# Nanobody substitutions at the surface of a YggU-like protein

The target was a YggU-like protein from Sordariomycetes fungi, possibly a single domain of a longer protein. The site spanned helices, strands and nearby loops, mixing hydrophobic side chains with polar and charged ones.

Target sequence: MSARALWYVAATKKSAKNILYMHCNVKPGASKNREGITSVNDEAVEICVAAQAREGEANKAVIRVLSEVLDLPKSDLQITQGLKSRNKTVAAVGSWVNSGEEECLKRARECLDKAMENS

Starting nanobody (VHH): DVQLVESGGGLVQPGGSLRLSCAASGFTSSINNIGWFRQAPGKEREFIGAINLRIDLEFYAVSEKGRFTISRDNSKNTLYLQMNSLRPEDTAVYYCAAGDDQIYDPDDFYYWGQGTLVTVSS

The two are predicted to dock like this:
Amino acid sequence: MSARALWYVAATKKSAKNILYMHCNVKPGASKNREGITSVNDEAVEICVAAQAREGEANKAVIRVLSEVLDLPKSDLQITQGLKSRNKTVAAVGSWVNSGEEECLKRARECLDKAMENS
Amino acid sequence: DVQLVESGGGLVQPGGSLRLSCAASGFTSSINNIGWFRQAPGKEREFIGAINLRIDLEFYAVSEKGRFTISRDNSKNTLYLQMNSLRPEDTAVYYCAAGDDQIYDPDDFYYWGQGTLVTVSS
Repeated sequence: MSARALWYVAATKKSAKNILYMHCNVKPGASKNREGITSVNDEAVEICVAAQAREGEANKAVIRVLSEVLDLPKSDLQITQGLKSRNKTVAAVGSWVNSGEEECLKRARECLDKAMENS
Repeated sequence: DVQLVESGGGLVQPGGSLRLSCAASGFTSSINNIGWFRQAPGKEREFIGAINLRIDLEFYAVSEKGRFTISRDNSKNTLYLQMNSLRPEDTAVYYCAAGDDQIYDPDDFYYWGQGTLVTVSS
């Protein structure tokens, strides 16, 4: 299993959507004004959220942060692994995710990098 | 009216396989998620996995680690749970459930079937 912060799975005849996956490491309990992307390394997107680390609260905050940073609607994002873990996998579809693997990964990285600059 | 009816439960020996079905009717376009839960005697209801119908993507509780597979037949409004390498601790009533919100935790499911009993015993 290779650890990657971002990867792309192209649509097939069986799977109708192109999907961007993001491996996220989430730290709950941050102050409200410090929510956001704290770093992007080769293995994970590091995210701080204000919500307490219980059930759906941290998960909602992660989706909200990623939706804002990536300019994708929340309904196009889904946590697919790690619902009860700090290490989460998030899938994204639609919009610019459909621009092809190279352009999708490039734009995702640019959005995440820009978010770090503004925090 | 959303209705969910599970079937396919029964007695199976350890190491065996079983496929459960969930017949769904009354679905509206607002139903975004459908999934499987189970409840063993004396234990809390446990999330197994779900399909997000909007993005057409399956996801699973970590504890299942590849033994269980969710699939569906769109033409028949039927969700399946394929269970392999069954163990006595998989004995439970298995429930199909549906919700119209994005899934952030198992409490986001509103509609429930009556359940089908799976017994794994030598």

All structures, and all verdicts on whether binding rose, fell or held, came from computation rather than measurement. Numbering is sequential along each chain and follows no antibody scheme.

In the starting model, the binder's CDR2 lay against the target's strands around Q78 and T80, while CDR3 reached the helix carrying target G56, N59, K60 and I63. A script chose the substitutions and applied them to the working design, meaning the best one so far.

## L57N + F59Y + Q102Y + Y104D

In CDR2, L57 touched target I19, and F59 covered target Q78, T80 and L83. In CDR3, Q102 hydrogen-bonded to the backbone of target K74 and L77, while Y104 lay against target N59, K60 and I63, its backbone bonded to N59.

The modelled interface deteriorated severely, and the starting sequence was kept. No reliable binding pose emerged. Losing the ring at 104 may have contributed, but the four effects could not be separated.

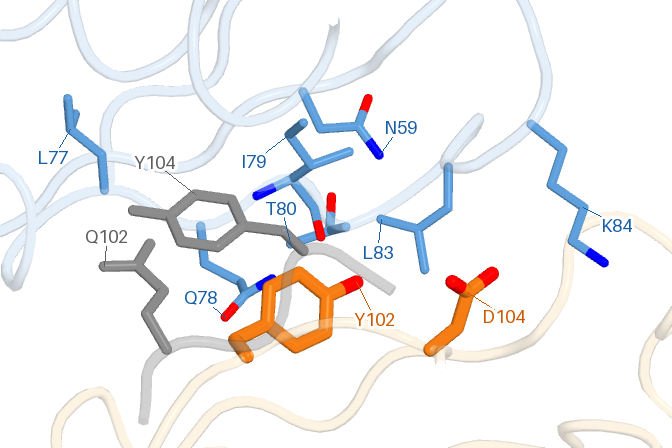
Y104D and Q102Y laid onto the earlier pose near target N59, Q78 and L83, with old side chains gray, new ones orange and target residues blue. Dashes in these pictures mark polar contacts in a single prediction; only those that persist from model to model count as bonds in the text.

## D105T

D105 in CDR3 touched target G56 and hydrogen-bonded to its backbone, with its negative charge close to target E55. Predicted binding improved, and this became the working design.

Threonine lost the hydrogen bond but rested against both E55 and G56. In this setting, relief of charge repulsion may have outweighed that loss.

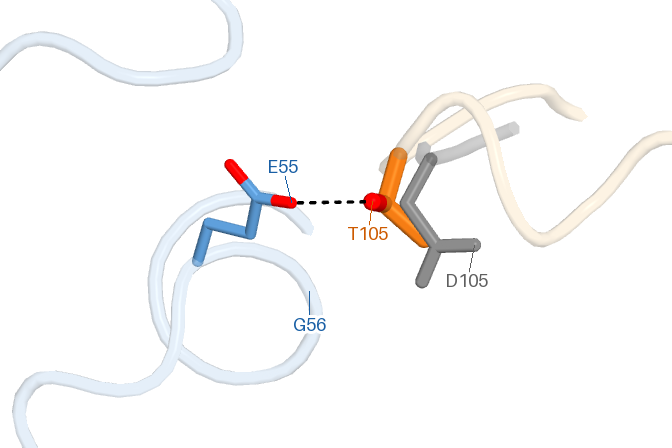
D105T beside target E55 and G56.

## P106Y

P106 in CDR3 sat against the target loop residues L83 and K84. Tyrosine was predicted to be advantageous and was carried forward.

It met the same two residues, and its broad ring probably covered the leucine and the lysine's hydrocarbon stem more fully. Elsewhere, binder L57 gained contact with target Q78, and framework F47 lost contact with target L83.

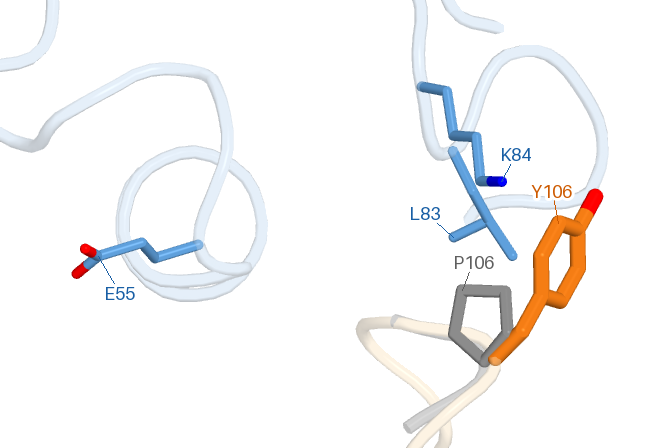
P106Y with target E55, L83 and K84.

## I34W

I34 in CDR1 had no consistent contact with the target. Predicted binding was essentially unchanged, and the substitution was not kept. Tryptophan found no partner either, presumably because this position lay away from the interface.

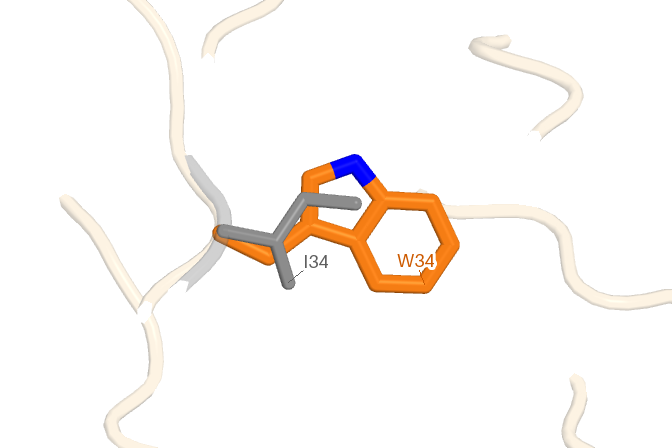
I34W, with no target residue near enough to draw.

## Q102Y + I103K + Y104W + Y106Q

All four positions lay in CDR3. Q102 bonded to the target backbone, I103 bonded through its own backbone to target Q78, Y104 rested on the helix, and Y106 covered target L83 and K84. The combination was predicted to be very damaging and was dropped.

The loop's contacts were rearranged. Y102 took over target K60 and I63, W104 moved to target Q78 and L83, and Q106 had no stable partner. K103 brought its positive charge against target K60. Lost hydrogen bonds and charge repulsion were plausible causes, though no substitution was isolated.

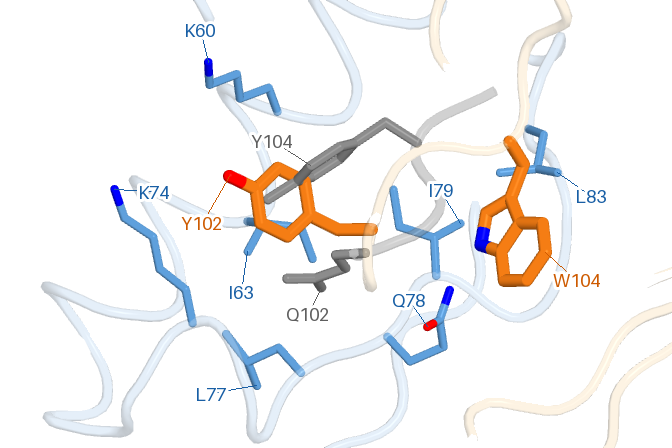
Y104W and Q102Y among target K60, I63, Q78 and L83.

## N52L + Q102W + I103T + Y104N

N52 in CDR2 hydrogen-bonded to target Q78, while binder Q102, I103 and Y104 tied CDR3 to target K74, L77, Q78 and N59. Predicted binding fell sharply, so the working design stood.

This nanobody could not be placed on the target with confidence, leaving no new contacts to interpret. Changing three consecutive interface residues may have disrupted the fit of CDR3.

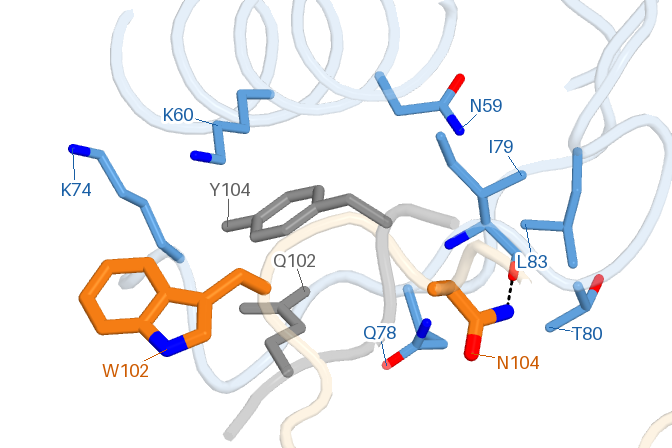
Y104N and Q102W with target N59, K60, K74 and Q78.

## I31L + I34M + D100T + T105D

I31 and I34 in CDR1 and D100 in CDR3 had no lasting target contacts, and T105 by now only grazed target E55 and G56. The modelled interface improved, and all four substitutions entered the working design.

The restored D105 touched G56 and bonded to its backbone again, while binder L57 lost contact with target I19. The other three new residues stayed off the target. Since removing this aspartate had helped earlier, the contacts did not explain the gain. An indirect effect on loop shape or charge was possible.

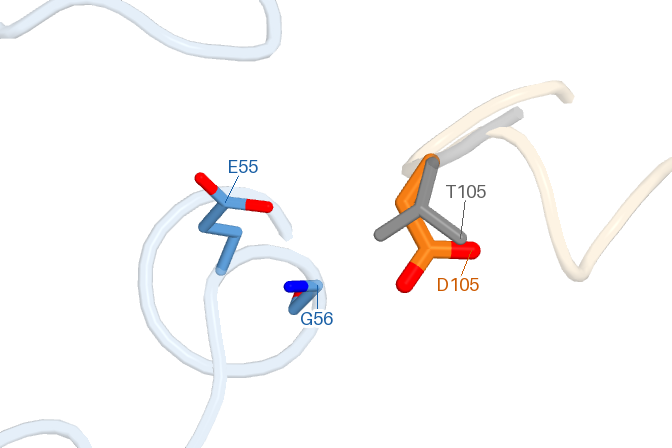
T105D next to target E55 and G56.

## G99A

G99 in CDR3 did not engage the target. Alanine was predicted to be tolerated without benefit, so glycine stayed. The added methyl group made no regular target contact and apparently was easy to accommodate.

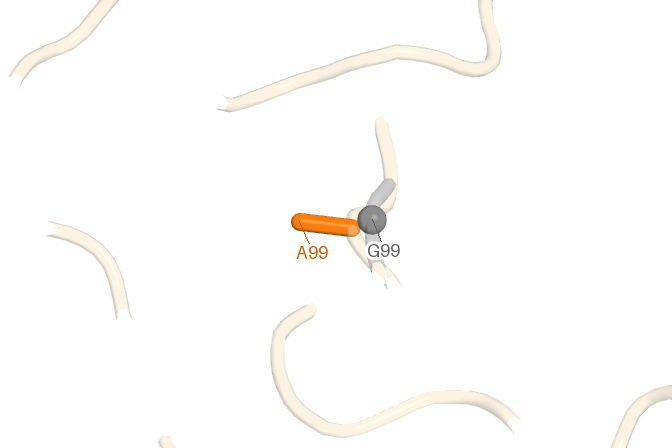
G99A, with no target residue within drawing range.

## Y104H

Binder Y104 lay across target N59, K60 and I63, with a backbone hydrogen bond to N59. Histidine left predicted binding about the same and was not adopted.

It kept that bond and the contacts with N59 and K60, but no longer reached I63. A smaller aromatic ring seemed sufficient against this helix.

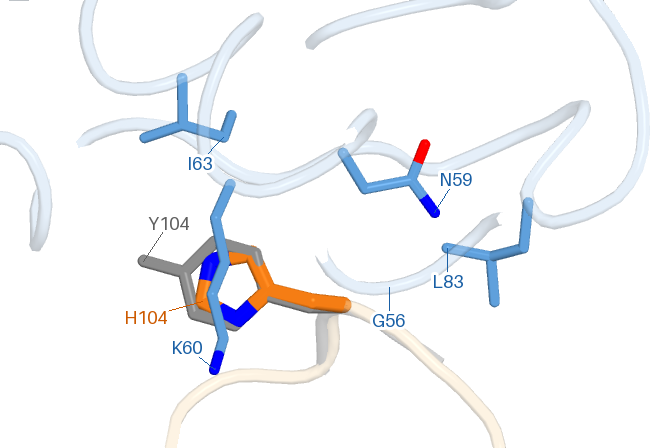
Y104H facing target N59, K60 and I63.

## N52D + L57F + F59Y + Y104V

In CDR2, N52 bonded to target Q78, L57 skimmed the target's strands, and F59 rested on target Q78 and T80. Y104 in CDR3 covered the helix. Together, the substitutions greatly reduced predicted binding and were discarded.

D52 lost the hydrogen bond, and V104 lost target I63. F57 settled against target I19, T80 and A91, and Y59 kept its predecessor's partners. The added contacts may have failed to offset a charge at 52 and the missing ring at 104, but individual blame could not be assigned.

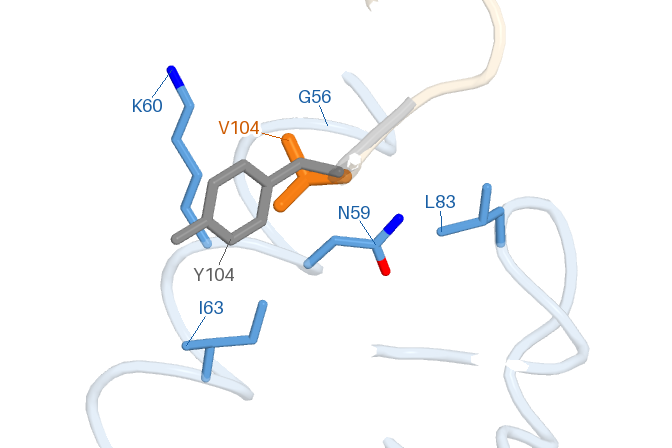
Y104V near target N59, K60 and I63.

## I55K

I55 in CDR2 made a hydrophobic contact with target V93. With lysine, the modelled interface deteriorated badly, so isoleucine remained.

K55 left V93 and formed a salt bridge with target D76. Meanwhile, binder N52 lost its bond to target Q78, binder R54 lost contact with target S75, and framework Y60 lost its backbone bond to target Q81. The ion pair probably came at the expense of the surrounding fit.

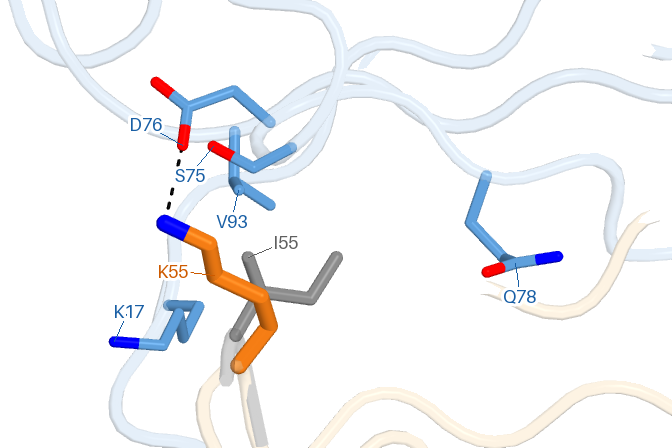
I55K with target S75, D76, Q78 and V93.

## D105L

Binder D105 touched target G56 and bonded to its backbone. Predicted binding held roughly steady with leucine, and the working design kept aspartate.

L105 gave up the bond but touched target E55, G56, L83 and K84. Wider surface contact seemed to balance the lost polar interaction.

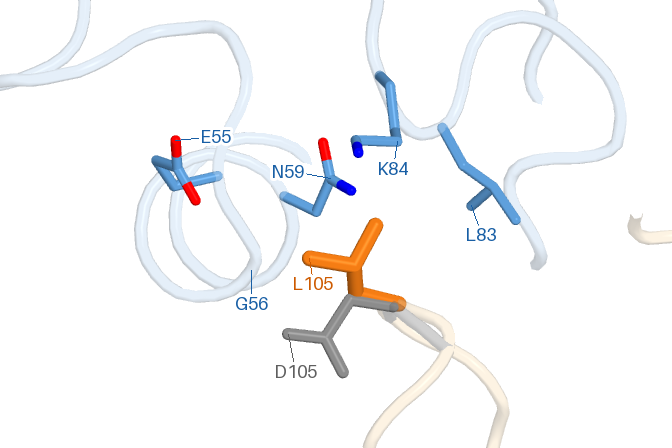
D105L among target E55, G56, L83 and K84.

## Y104R

The ring of binder Y104 spanned target N59, K60 and I63. Arginine was predicted to be damaging and was not retained.

The backbone bond to N59 survived, but packing was limited to K60. A flexible, positively charged side chain was probably a poor replacement for a ring beside a lysine.

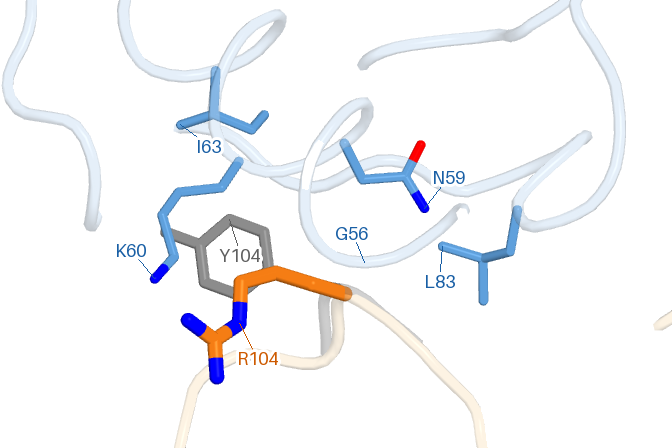
Y104R alongside target N59, K60 and I63.

## N52L

Binder N52 hydrogen-bonded to target Q78. Leucine on its own was predicted to be tolerated, with no clear gain, so asparagine stayed.

L52 leaned against Q78, while binder L57 and Q102 gained contacts with target I19 and S75, respectively. The hydrogen bond appeared replaceable by a side chain of similar shape. This also suggested that N52L alone did not account for the earlier loss when it accompanied CDR3 substitutions.

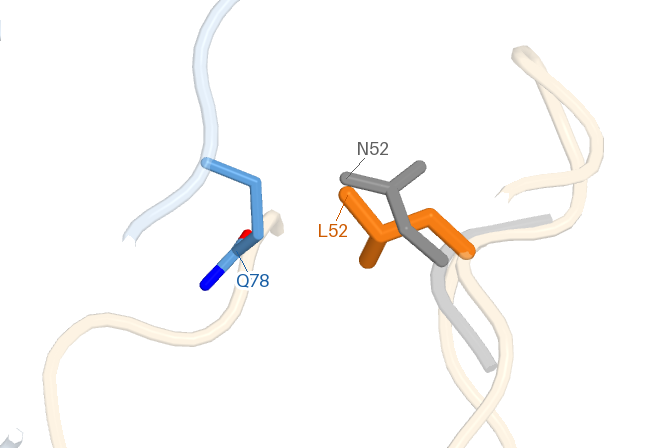
N52L beside target Q78.

## N52Q

This design lengthened binder N52, the hydrogen-bond partner of target Q78, by one methylene group. Predicted binding was reduced, and the substitution was set aside.

Q52 lost the bond and only brushed target S75 and Q78, although binder L57 regained target I19. Given the result with leucine, the likely problem was that the longer amide neither bonded nor fitted snugly.

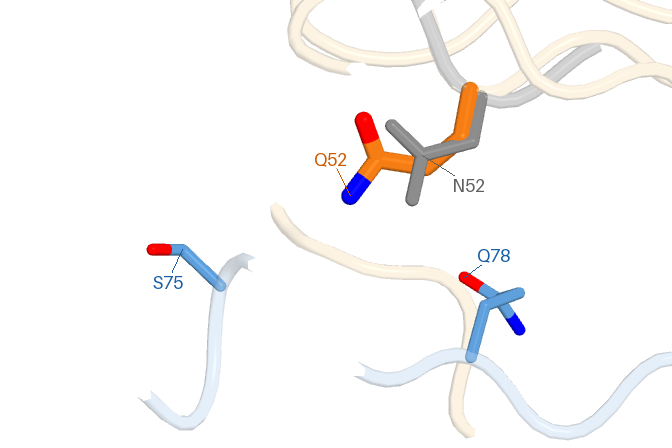
N52Q near target S75 and Q78.

## Y104Q

Glutamine replaced binder Y104, which contacted target N59, K60 and I63. The modelled interface deteriorated, and tyrosine was kept.

Q104 preserved the backbone bond and touched N59 and K60, just as histidine had. The contact partners therefore did not explain the difference, which may have reflected the value of a flat, rigid ring.

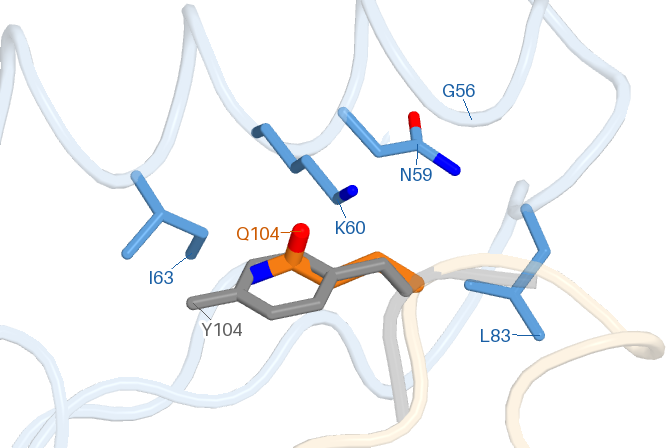
Y104Q with target N59, K60 and I63.

## The final design and what the predictions favored

The best design was the one produced by I31L + I34M + D100T + T105D. Its net difference from the start was I31L + I34M + D100T + P106Y. Its predicted binding was greatly improved over the starting nanobody, and its interface was modelled with confidence.

Final sequence: DVQLVESGGGLVQPGGSLRLSCAASGFTSSLNNMGWFRQAPGKEREFIGAINLRIDLEFYAVSEKGRFTISRDNSKNTLYLQMNSLRPEDTAVYYCAAGTDQIYDYDDFYYWGQGTLVTVSS

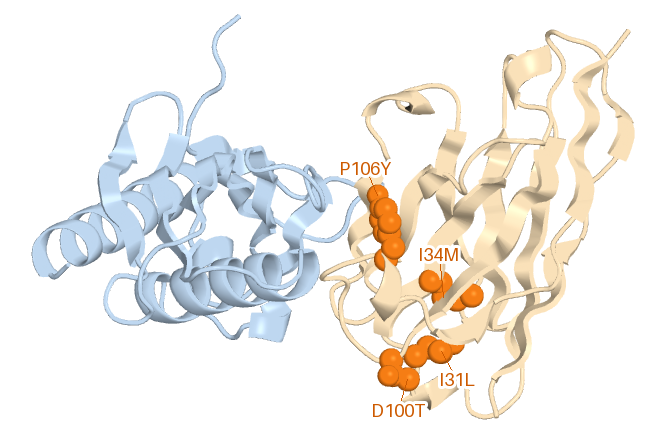
The whole final complex, with the target pale blue, the binder pale orange and side chains that differ from the start as orange spheres.

In CDR3, the predictions favored an aromatic residue at 104, tyrosine or histidine, against target N59 and K60, and tyrosine over proline at 106 against target L83 and K84. Binder Q102 and I103 supplied hydrogen bonds to the target's K74 backbone and to Q78, although neither was varied alone. Position 105 was permissive, accepting aspartate, threonine or leucine.

In CDR2, they favored hydrophobic isoleucine at 55 against target V93, and a compact asparagine or leucine at 52 beside target Q78. Binder F59 provided a ring over target Q78 and T80, with support from R54 at target S75 and the Y60 backbone at target Q81.

The predictions argued against lysine at 55 despite its salt bridge, glutamine at 52, and arginine or glutamine at 104. They also strongly disfavored every design that replaced Y104 together with several other interface residues.